Side-chain swaps in a minibinder against DNA polymerase III polC-type

The starting design is a 63-residue minibinder that lays its third strand alongside a strand of its target, DNA polymerase III polC-type (possibly a single domain of it). Every structure and every effect on binding described here comes from computation, not experiment.

Target sequence: MNFIAMDFETANHYPESACSLALVMVRNNKIVDRFYTVINPQMPFDASNIEVHQITAEDVKTAPTMAEVWPKIKDLYQPGMLVAAHNARFDTSVMRQSLARYNIQEPHYLVIDTLATSKIFEPDLPNHKLDTVSDALNVELWHHHNALSDSEACAGILINQNKEFGDEAIKNLIYQI

Starting design: MTKFEQEAERIRQELQVKHPDMTVEVDSIVEKGEILHINFRLSSDKGVIHITRFLEIADVLAQ

Co-folded model of the target and the binder:
């Protein structure tokens, strides 16, 4: 299975406030590349968000804006590209709104939500949070709420589900942006 | 230079061509099991981007 797993962190409750992005590229069910940056959201940081992900306004003061990041990654977001995220409504909203802030048109791509897949394939868990599903599937999550760790765990979940249930079961859960 | 360092330099040059607006440096080369992790730091006056390439050690040594 070929896909990218994405994870955003946000500075505040507005979806356009992306302050970090990690991408994990998977080819033939193997992680082959990883991209990471902090992002200057040009917006304030809420203390509750900092408490969760430990990224501060000082950490991003000289970081690229989303408009400066986008040219480096836009070729990954094409109609045939599968993009995975855990709770993908969040990450796709952050992508759309962070780009829209700079008058950049939302890209078209395929999406799979590992929150949704885990509810179907691992239905007997107490919840389907990333850490719970990672534990159940023996997928490493070395630092939850870190974009690198979270995106790697998301990739590991989907790889595990693809090996167990096959391509047809996964294909039924893919939707288009 | 080791085979790992030679491979890292080849990838650095590839990344440098793709990102002419940034300075591409090999940050570290780490072995984890059978996988080689090559970490790159791409920097400019606009900040820092990190890229990691994951390679099978056997493939690198066979080159």
């Amino acid at each position: 299975m070929n896909f990218i797993a994405m994870d955003f962190e946000t500075a505040n409750h507005y979806p356009e406030s992306a302050c970090s992005l990690a991408l994990v590229m998977v080819r033939n069910n193997k992680i082959v590349d990883r991209f990471y940056t902090v992002i200057n959201p040009q917006m304030p940081f809420d203390a509750s968000n900092i408490e969760v992900h430990q990224i501060t306004a000082e950490d991003v003061k000289t970081a690229p804006t989303m408009a400066e990041v986008w040219p480096k990654i836009k070729d990954l977001y094409q109609p045939g590209m599968l993009v995975a995220a855990h709770n993908a409504r969040f990450d796709t909203s952050v992508m759309r709104q962070s780009l829209a802030r700079y008058n950049i048109q939302e890209p078209h791509y395929l999406v799979i939500d590992t929150l949704a897949t885990s509810k179907i394939f691992e239905p007997d868990l107490p919840n389907h949070k990333l850490d719970t599903v990672s534990d159940a599937l023996n997928v490493e999550l070395w630092h939850h709420h870190n974009a690198l760790s979270d995106s790697e765990a998301c990739a590991g979940i989907l790889i595990n589900q693809n090996k167990e249930f096959g391509d047809e079961a996964i294909k039924n859960l893919i939707y288009q942006i | 230079m080791t085979k790992f360092e030679q491979e890292a330099e080849r990838i650095r040059q590839e990344l440098q061509v793709k990102h002419p607006d940034m300075t591409v440096e090999v940050d570290s080369i780490v072995e984890k099991g059978e996988i080689l992790h090559i970490n790159f730091r791409l920097s400019s006056d606009k900040g820092v981007i990190h890229i990691t390439r994951f390679l099978e050690i056997a493939d690198v040594l066979a080159q």

Binder His50, Thr52 and Phe54 pair backbone to backbone with target Tyr36, Arg34 and Val32, respectively. Around this seam, binder Asp21, Lys46, Arg53 and Glu56 form salt bridges with target Lys72, Glu68, Asp33 and Lys30. All swaps are in the binder, and each mutant is built on and compared with the incumbent, the best design so far.

What does Lys46→Asp + His50→Tyr do to the starting design?

Result: The mutant is a far poorer predicted binder, with no reliable placement on the target. In the incumbent, loop residue Lys46 pairs with target Glu68, and His50 rests against target Tyr36. Aspartate would turn the first attraction into a repulsion, though the larger ring at position 50 may also contribute.

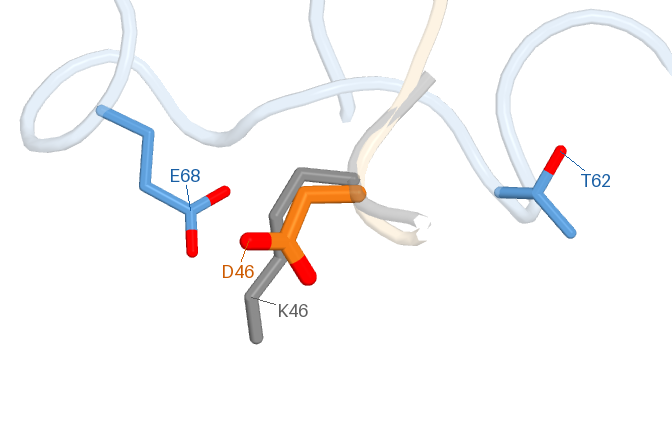
Lys46→Asp is overlaid on the incumbent's pose near target Thr62 and Glu68, with the old side chain gray, the new one orange and target residues blue. These views use one predicted model apiece and draw its polar contacts as dashes; the text follows the consensus of the predictions, so the two can differ.

How does His50→Trp + Arg53→Ile + Phe54→Glu fare?

Result: It is predicted to bind much worse, and its position is uncertain. Isoleucine cannot keep the salt bridge to target Asp33, and glutamate puts a charge where the Phe54 ring lies across target Ile31 through Arg34. Either loss, or the bulk of tryptophan, could unsettle the paired strand.

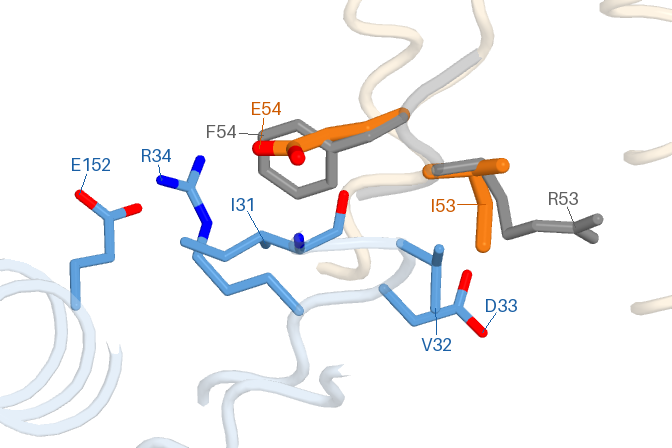
Phe54→Glu and Arg53→Ile are overlaid on the incumbent's pose beside target Ile31 through Arg34.

What follows from Lys46→His + Arg53→Lys?

Result: The calculation disfavors this mutant and gives it no dependable pose. Histidine is shorter than lysine and mostly neutral, so it probably gives up the salt bridge to target Glu68. Lysine at position 53 keeps the charge facing target Asp33 but lacks arginine's forked hydrogen-bonding group.

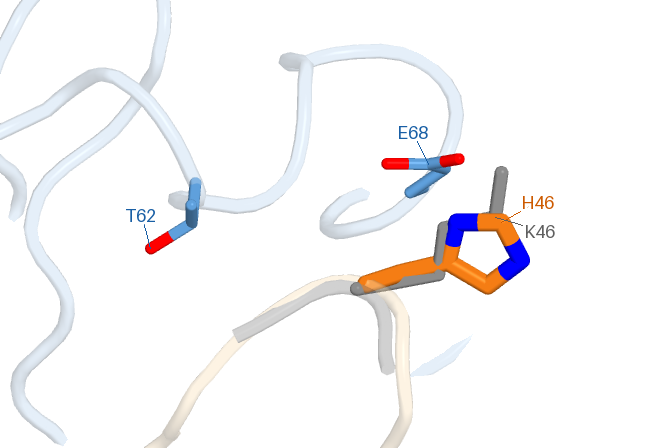
Lys46→His is shown with target Thr62 and Glu68.

How does Asn39→Trp + His50→Asn compare with the incumbent?

Result: The pair is expected to reduce affinity sharply, and no clear binding mode emerges. Asn39, on the binder's second strand, only brushes target Arg34, and tryptophan may be too large there. Asparagine at position 50 also removes the ring that meets target Tyr36.

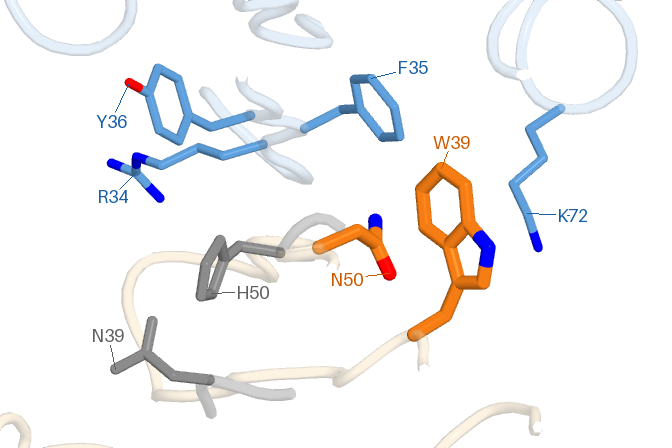
His50→Asn and Asn39→Trp appear with target Arg34, Phe35, Tyr36 and Lys72.

What is the effect of Asp21→Gln + Lys46→Phe?

Result: These swaps are predicted to destabilize the complex greatly, leaving its geometry in doubt. Both neutralize a binder loop residue, one paired with target Lys72 and the other with target Glu68. The binder plausibly loses its electrostatic hold on the helix carrying those partners.

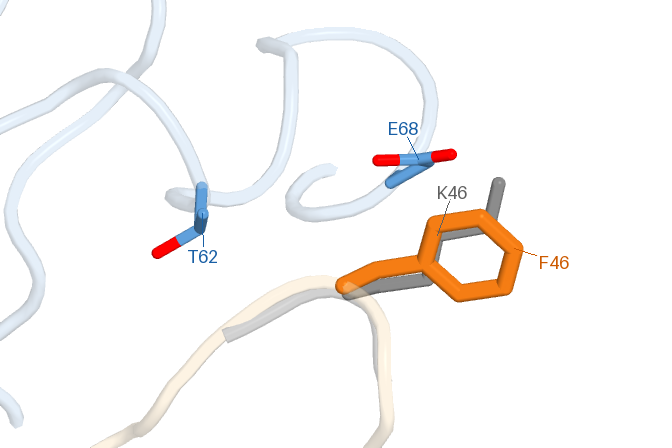
Lys46→Phe is superimposed on the incumbent's pose near target Thr62 and Glu68.

Where does Lys46→Asn + His50→Tyr + Phe54→Ile stand?

Result: It is a much poorer predicted binder and cannot be placed with confidence. Asparagine offers target Glu68 no charge, tyrosine enlarges the ring beside target Tyr36, and branched isoleucine replaces a flat face against the target strand. Their separate costs are unknown.

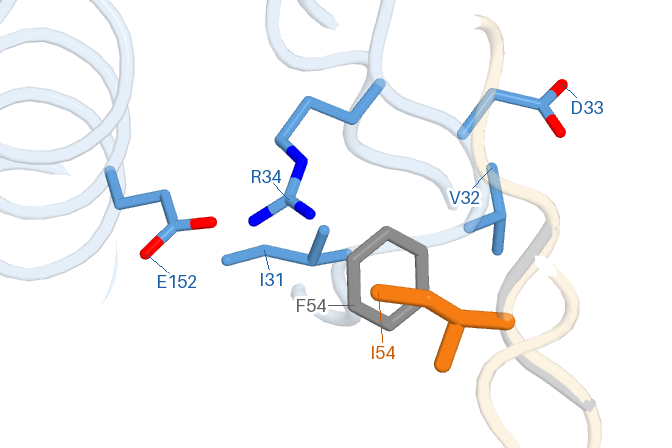
Phe54→Ile is laid onto the incumbent's pose beside target Ile31 through Arg34.

What happens with Val48→Ser + Phe54→His?

Result: Predicted binding is far worse, with no trustworthy pose. Binder Val48 hydrogen-bonds to target Thr37 through the backbone, which serine could also do, but serine favors strands less. Histidine keeps a ring at position 54, though a smaller, more polar one that may suit target Ile31 and Val32 poorly.

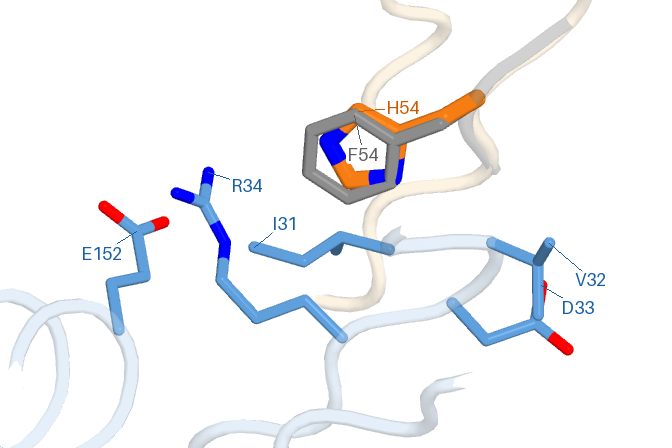
Phe54→His is overlaid on the incumbent's pose with target Ile31 through Arg34 and Glu152.

How does Ile49→Phe + Glu56→Asp fare?

Result: The mutant is a far better predicted binder and becomes the incumbent, carrying both swaps forward. Whereas Ile49 leans only on target Phe35, Phe49 also reaches target Thr37, Pro64, Val69 and Lys72. Its ring appears to fill a largely nonpolar hollow between the target's strand and helix.

Binder Asp56 retains the salt bridge to target Lys30 with a shorter side chain, and binder Arg53 now also nestles against target Asp33. The contacts suggest that Phe49 supplies most of the gain, but neither swap is tested alone.

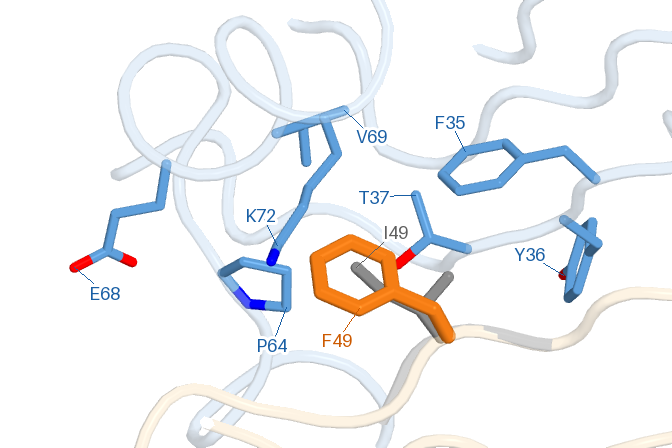
Ile49→Phe is shown among target Phe35, Thr37, Pro64, Val69 and Lys72.

What does Met22→Tyr + His50→Ala + Thr52→Ala do?

Result: It is strongly disfavored by the calculation, which finds no convincing arrangement. Alanines can still make backbone hydrogen bonds but offer little surface to target Tyr36 and Arg34, and they support a strand less well. Tyrosine adds bulk where binder loop residue Met22 grazes target Lys72, another possible cost.

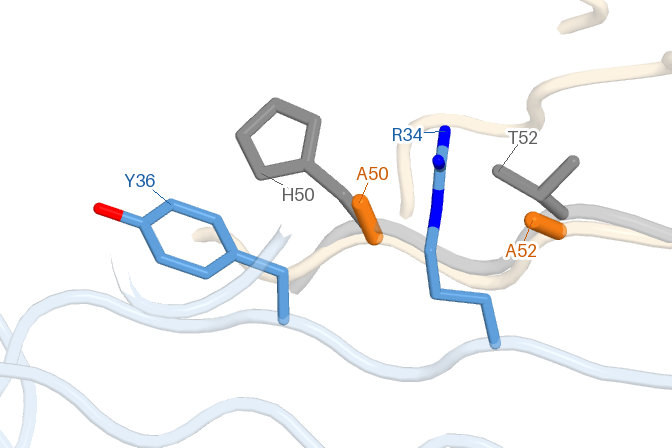
Thr52→Ala and His50→Ala are laid onto the incumbent's pose opposite target Arg34 and Tyr36.

What comes of His19→Asn + Asp27→Glu?

Result: Affinity is expected to be greatly reduced. Yet Asn19 gains a hydrogen bond to target Lys72, which the histidine in this binder loop hardly reaches, and position 27, on the first strand, has no lasting target contact before or after. The contacts do not explain the loss, and a new hydrogen bond evidently guarantees nothing.

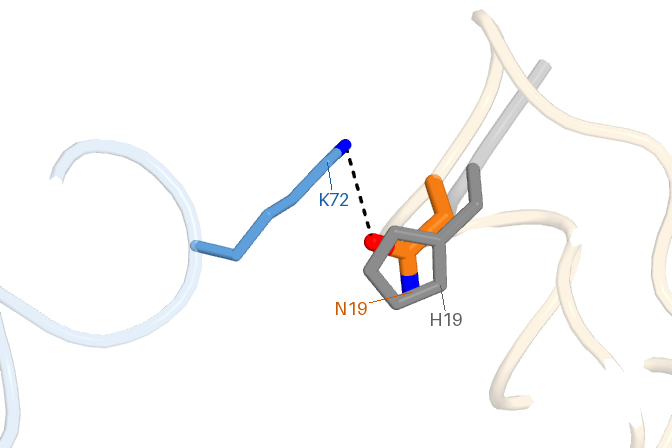
His19→Asn is shown beside target Lys72.

How does Val17→Ala + Lys32→Gly + Phe40→His compare?

Result: This mutant is predicted to bind better, and all three swaps pass into the new incumbent. They lie in the binder's first helix, first strand and second strand, respectively, and none holds a steady contact with the target in either form. An indirect effect on the binder's shape is possible, but the contacts supply no reason.

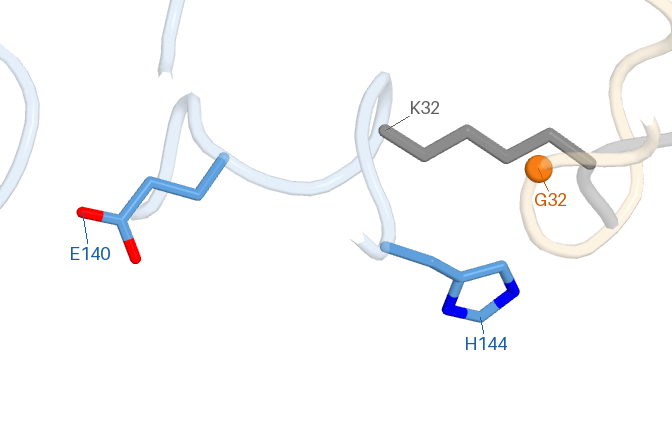
Lys32→Gly appears with target Glu140 and His144.

What is the effect of Ile35→Tyr + Lys46→Ile + Phe49→Thr?

Result: The combination is predicted to destabilize the complex severely, and the pose is unresolved. Small, polar threonine is unlikely to fill the hollow that Phe49 occupies, and tyrosine may disturb the fit of binder Ile35, on the second strand, against target Trp142. In this incumbent Lys46 only skims target Ala63, Pro64 and Glu68, so its replacement may matter less.

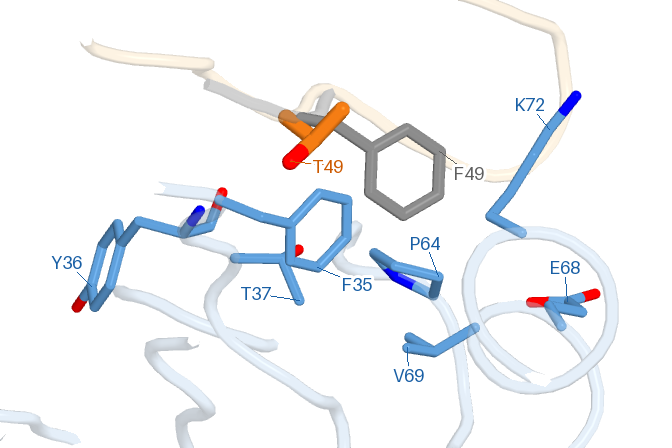
Phe49→Thr is overlaid on the incumbent's pose among target Phe35, Thr37, Pro64, Val69 and Lys72.

What follows from Ser43→Thr + Phe54→Pro?

Result: The mutant is a far poorer predicted binder and lacks a credible pose. Binder Ser43, on the second strand, has no persistent target contact, so suspicion falls on position 54. Proline removes both the aromatic ring and the backbone NH available for pairing with target Val32, and it tends to kink strands.

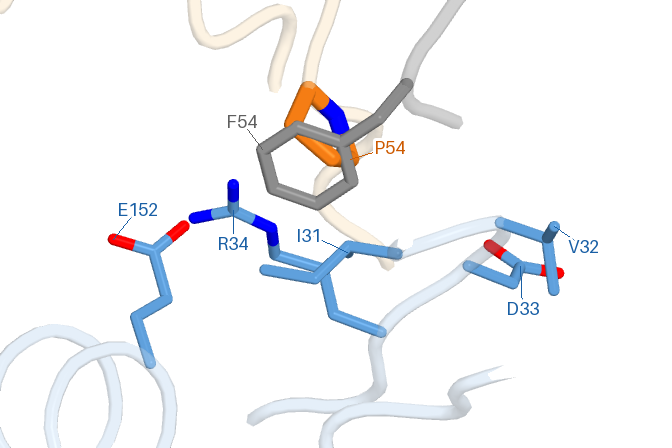
Phe54→Pro is shown with target Ile31 through Arg34.

Where does Asp21→Glu + Gly33→Ser + Gly47→Gln stand?

Result: The calculation heavily disfavors it and leaves its placement uncertain. Glutamate keeps the charge facing target Lys72 but extends its reach. Binder Gly33, in a loop, lightly touches target His144, as Gly47, on the third strand, does target Thr62 and Pro64. Side chains at these glycines could crowd the target or strain the backbone.

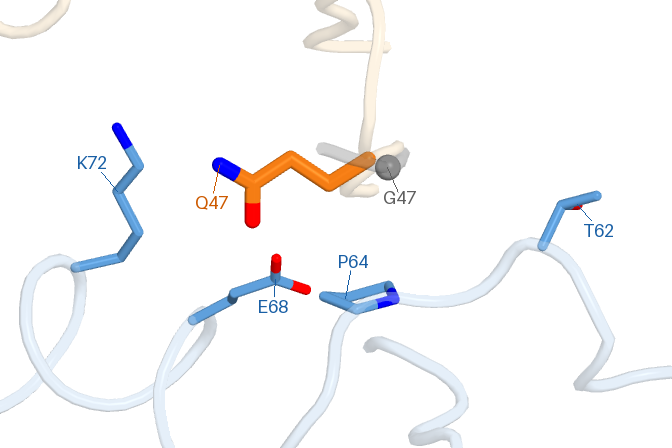
Gly47→Gln appears with target Thr62, Pro64, Glu68 and Lys72.

What happens with Ile35→Leu + Phe49→Ile + Thr52→Glu?

Result: It is predicted to bind much worse, without a well-defined pose. Position 49 reverts to isoleucine, probably surrendering the ring's reach to the target helix, while leucine changes the shape offered to target Trp142. Glutamate might attract target Arg34, but it replaces a strand-favoring threonine, and any benefit is hidden in this combination.

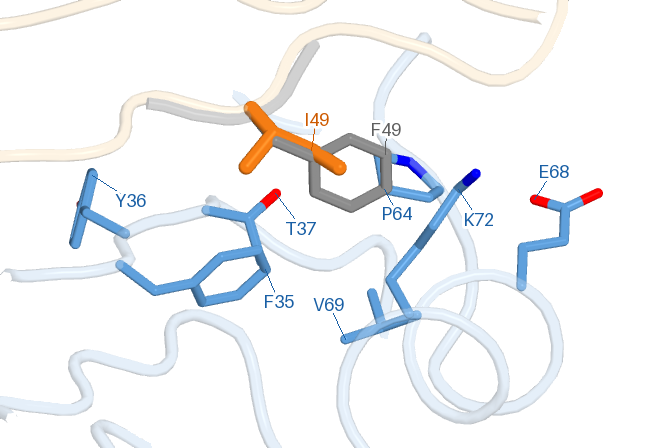
Phe49→Ile is superimposed on the incumbent's pose among target Phe35, Pro64, Val69 and Lys72.

How does Val48→Ala + Phe49→Leu + Asp56→Thr fare?

Result: These swaps are expected to reduce affinity substantially, and the modelled placement is unreliable. Leucine is hydrophobic but lacks the broad ring that meets target Phe35 and its neighbors. Alanine may loosen the strand beside target Thr37, and threonine cannot form a salt bridge with target Lys30, so leucine cannot take sole blame.

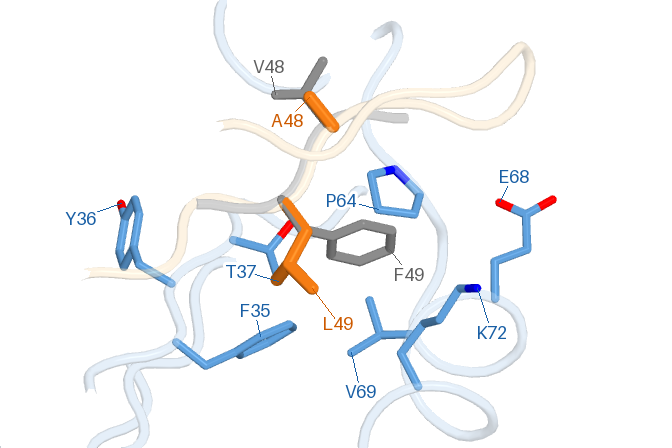
Phe49→Leu and Val48→Ala are laid onto the incumbent's pose near target Phe35, Thr37, Pro64 and Val69.

The best design overall carries Val17→Ala + Lys32→Gly + Phe40→His + Ile49→Phe + Glu56→Asp. It is a far better predicted binder than the start, and its interface is modelled with confidence.

Final design: MTKFEQEAERIRQELQAKHPDMTVEVDSIVEGGEILHINHRLSSDKGVFHITRFLDIADVLAQ

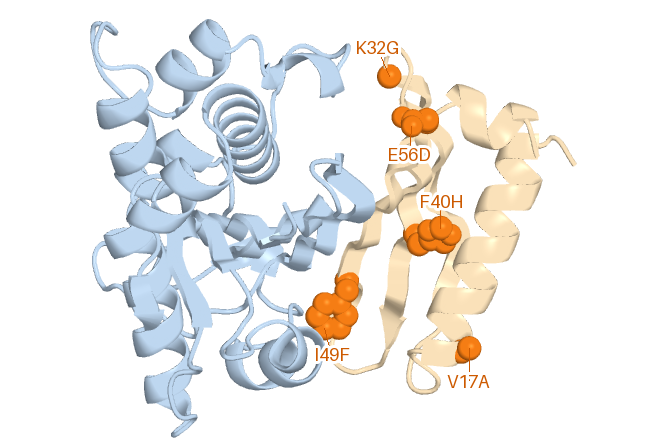
The whole final complex is shown with the target pale blue, the binder pale orange and side chains that differ from the start as orange spheres.

Against this target, the predictions favor a binder strand whose backbone at positions 48, 50, 52 and 54 hydrogen-bonds along target Val32 through Thr37. On that strand they favor rings: Phe49 in the hollow between target Phe35, Pro64 and Val69, His50 against target Tyr36, and Phe54 across target Ile31 through Arg34. Nonpolar binder Ile51, Ile35 and Met22 add packing against target Phe35, Trp142 and Lys72, respectively. Complementary charges complete the interface, with binder Asp21, Arg53 and Asp56 facing target Lys72, Asp33 and Lys30.

The predictions disfavor mutants that replace those rings, put proline in the paired strand, neutralize salt bridges or enlarge the glycines at binder positions 33 and 47. Because every mutant combines swaps, each of these preferences is an inference from combined effects.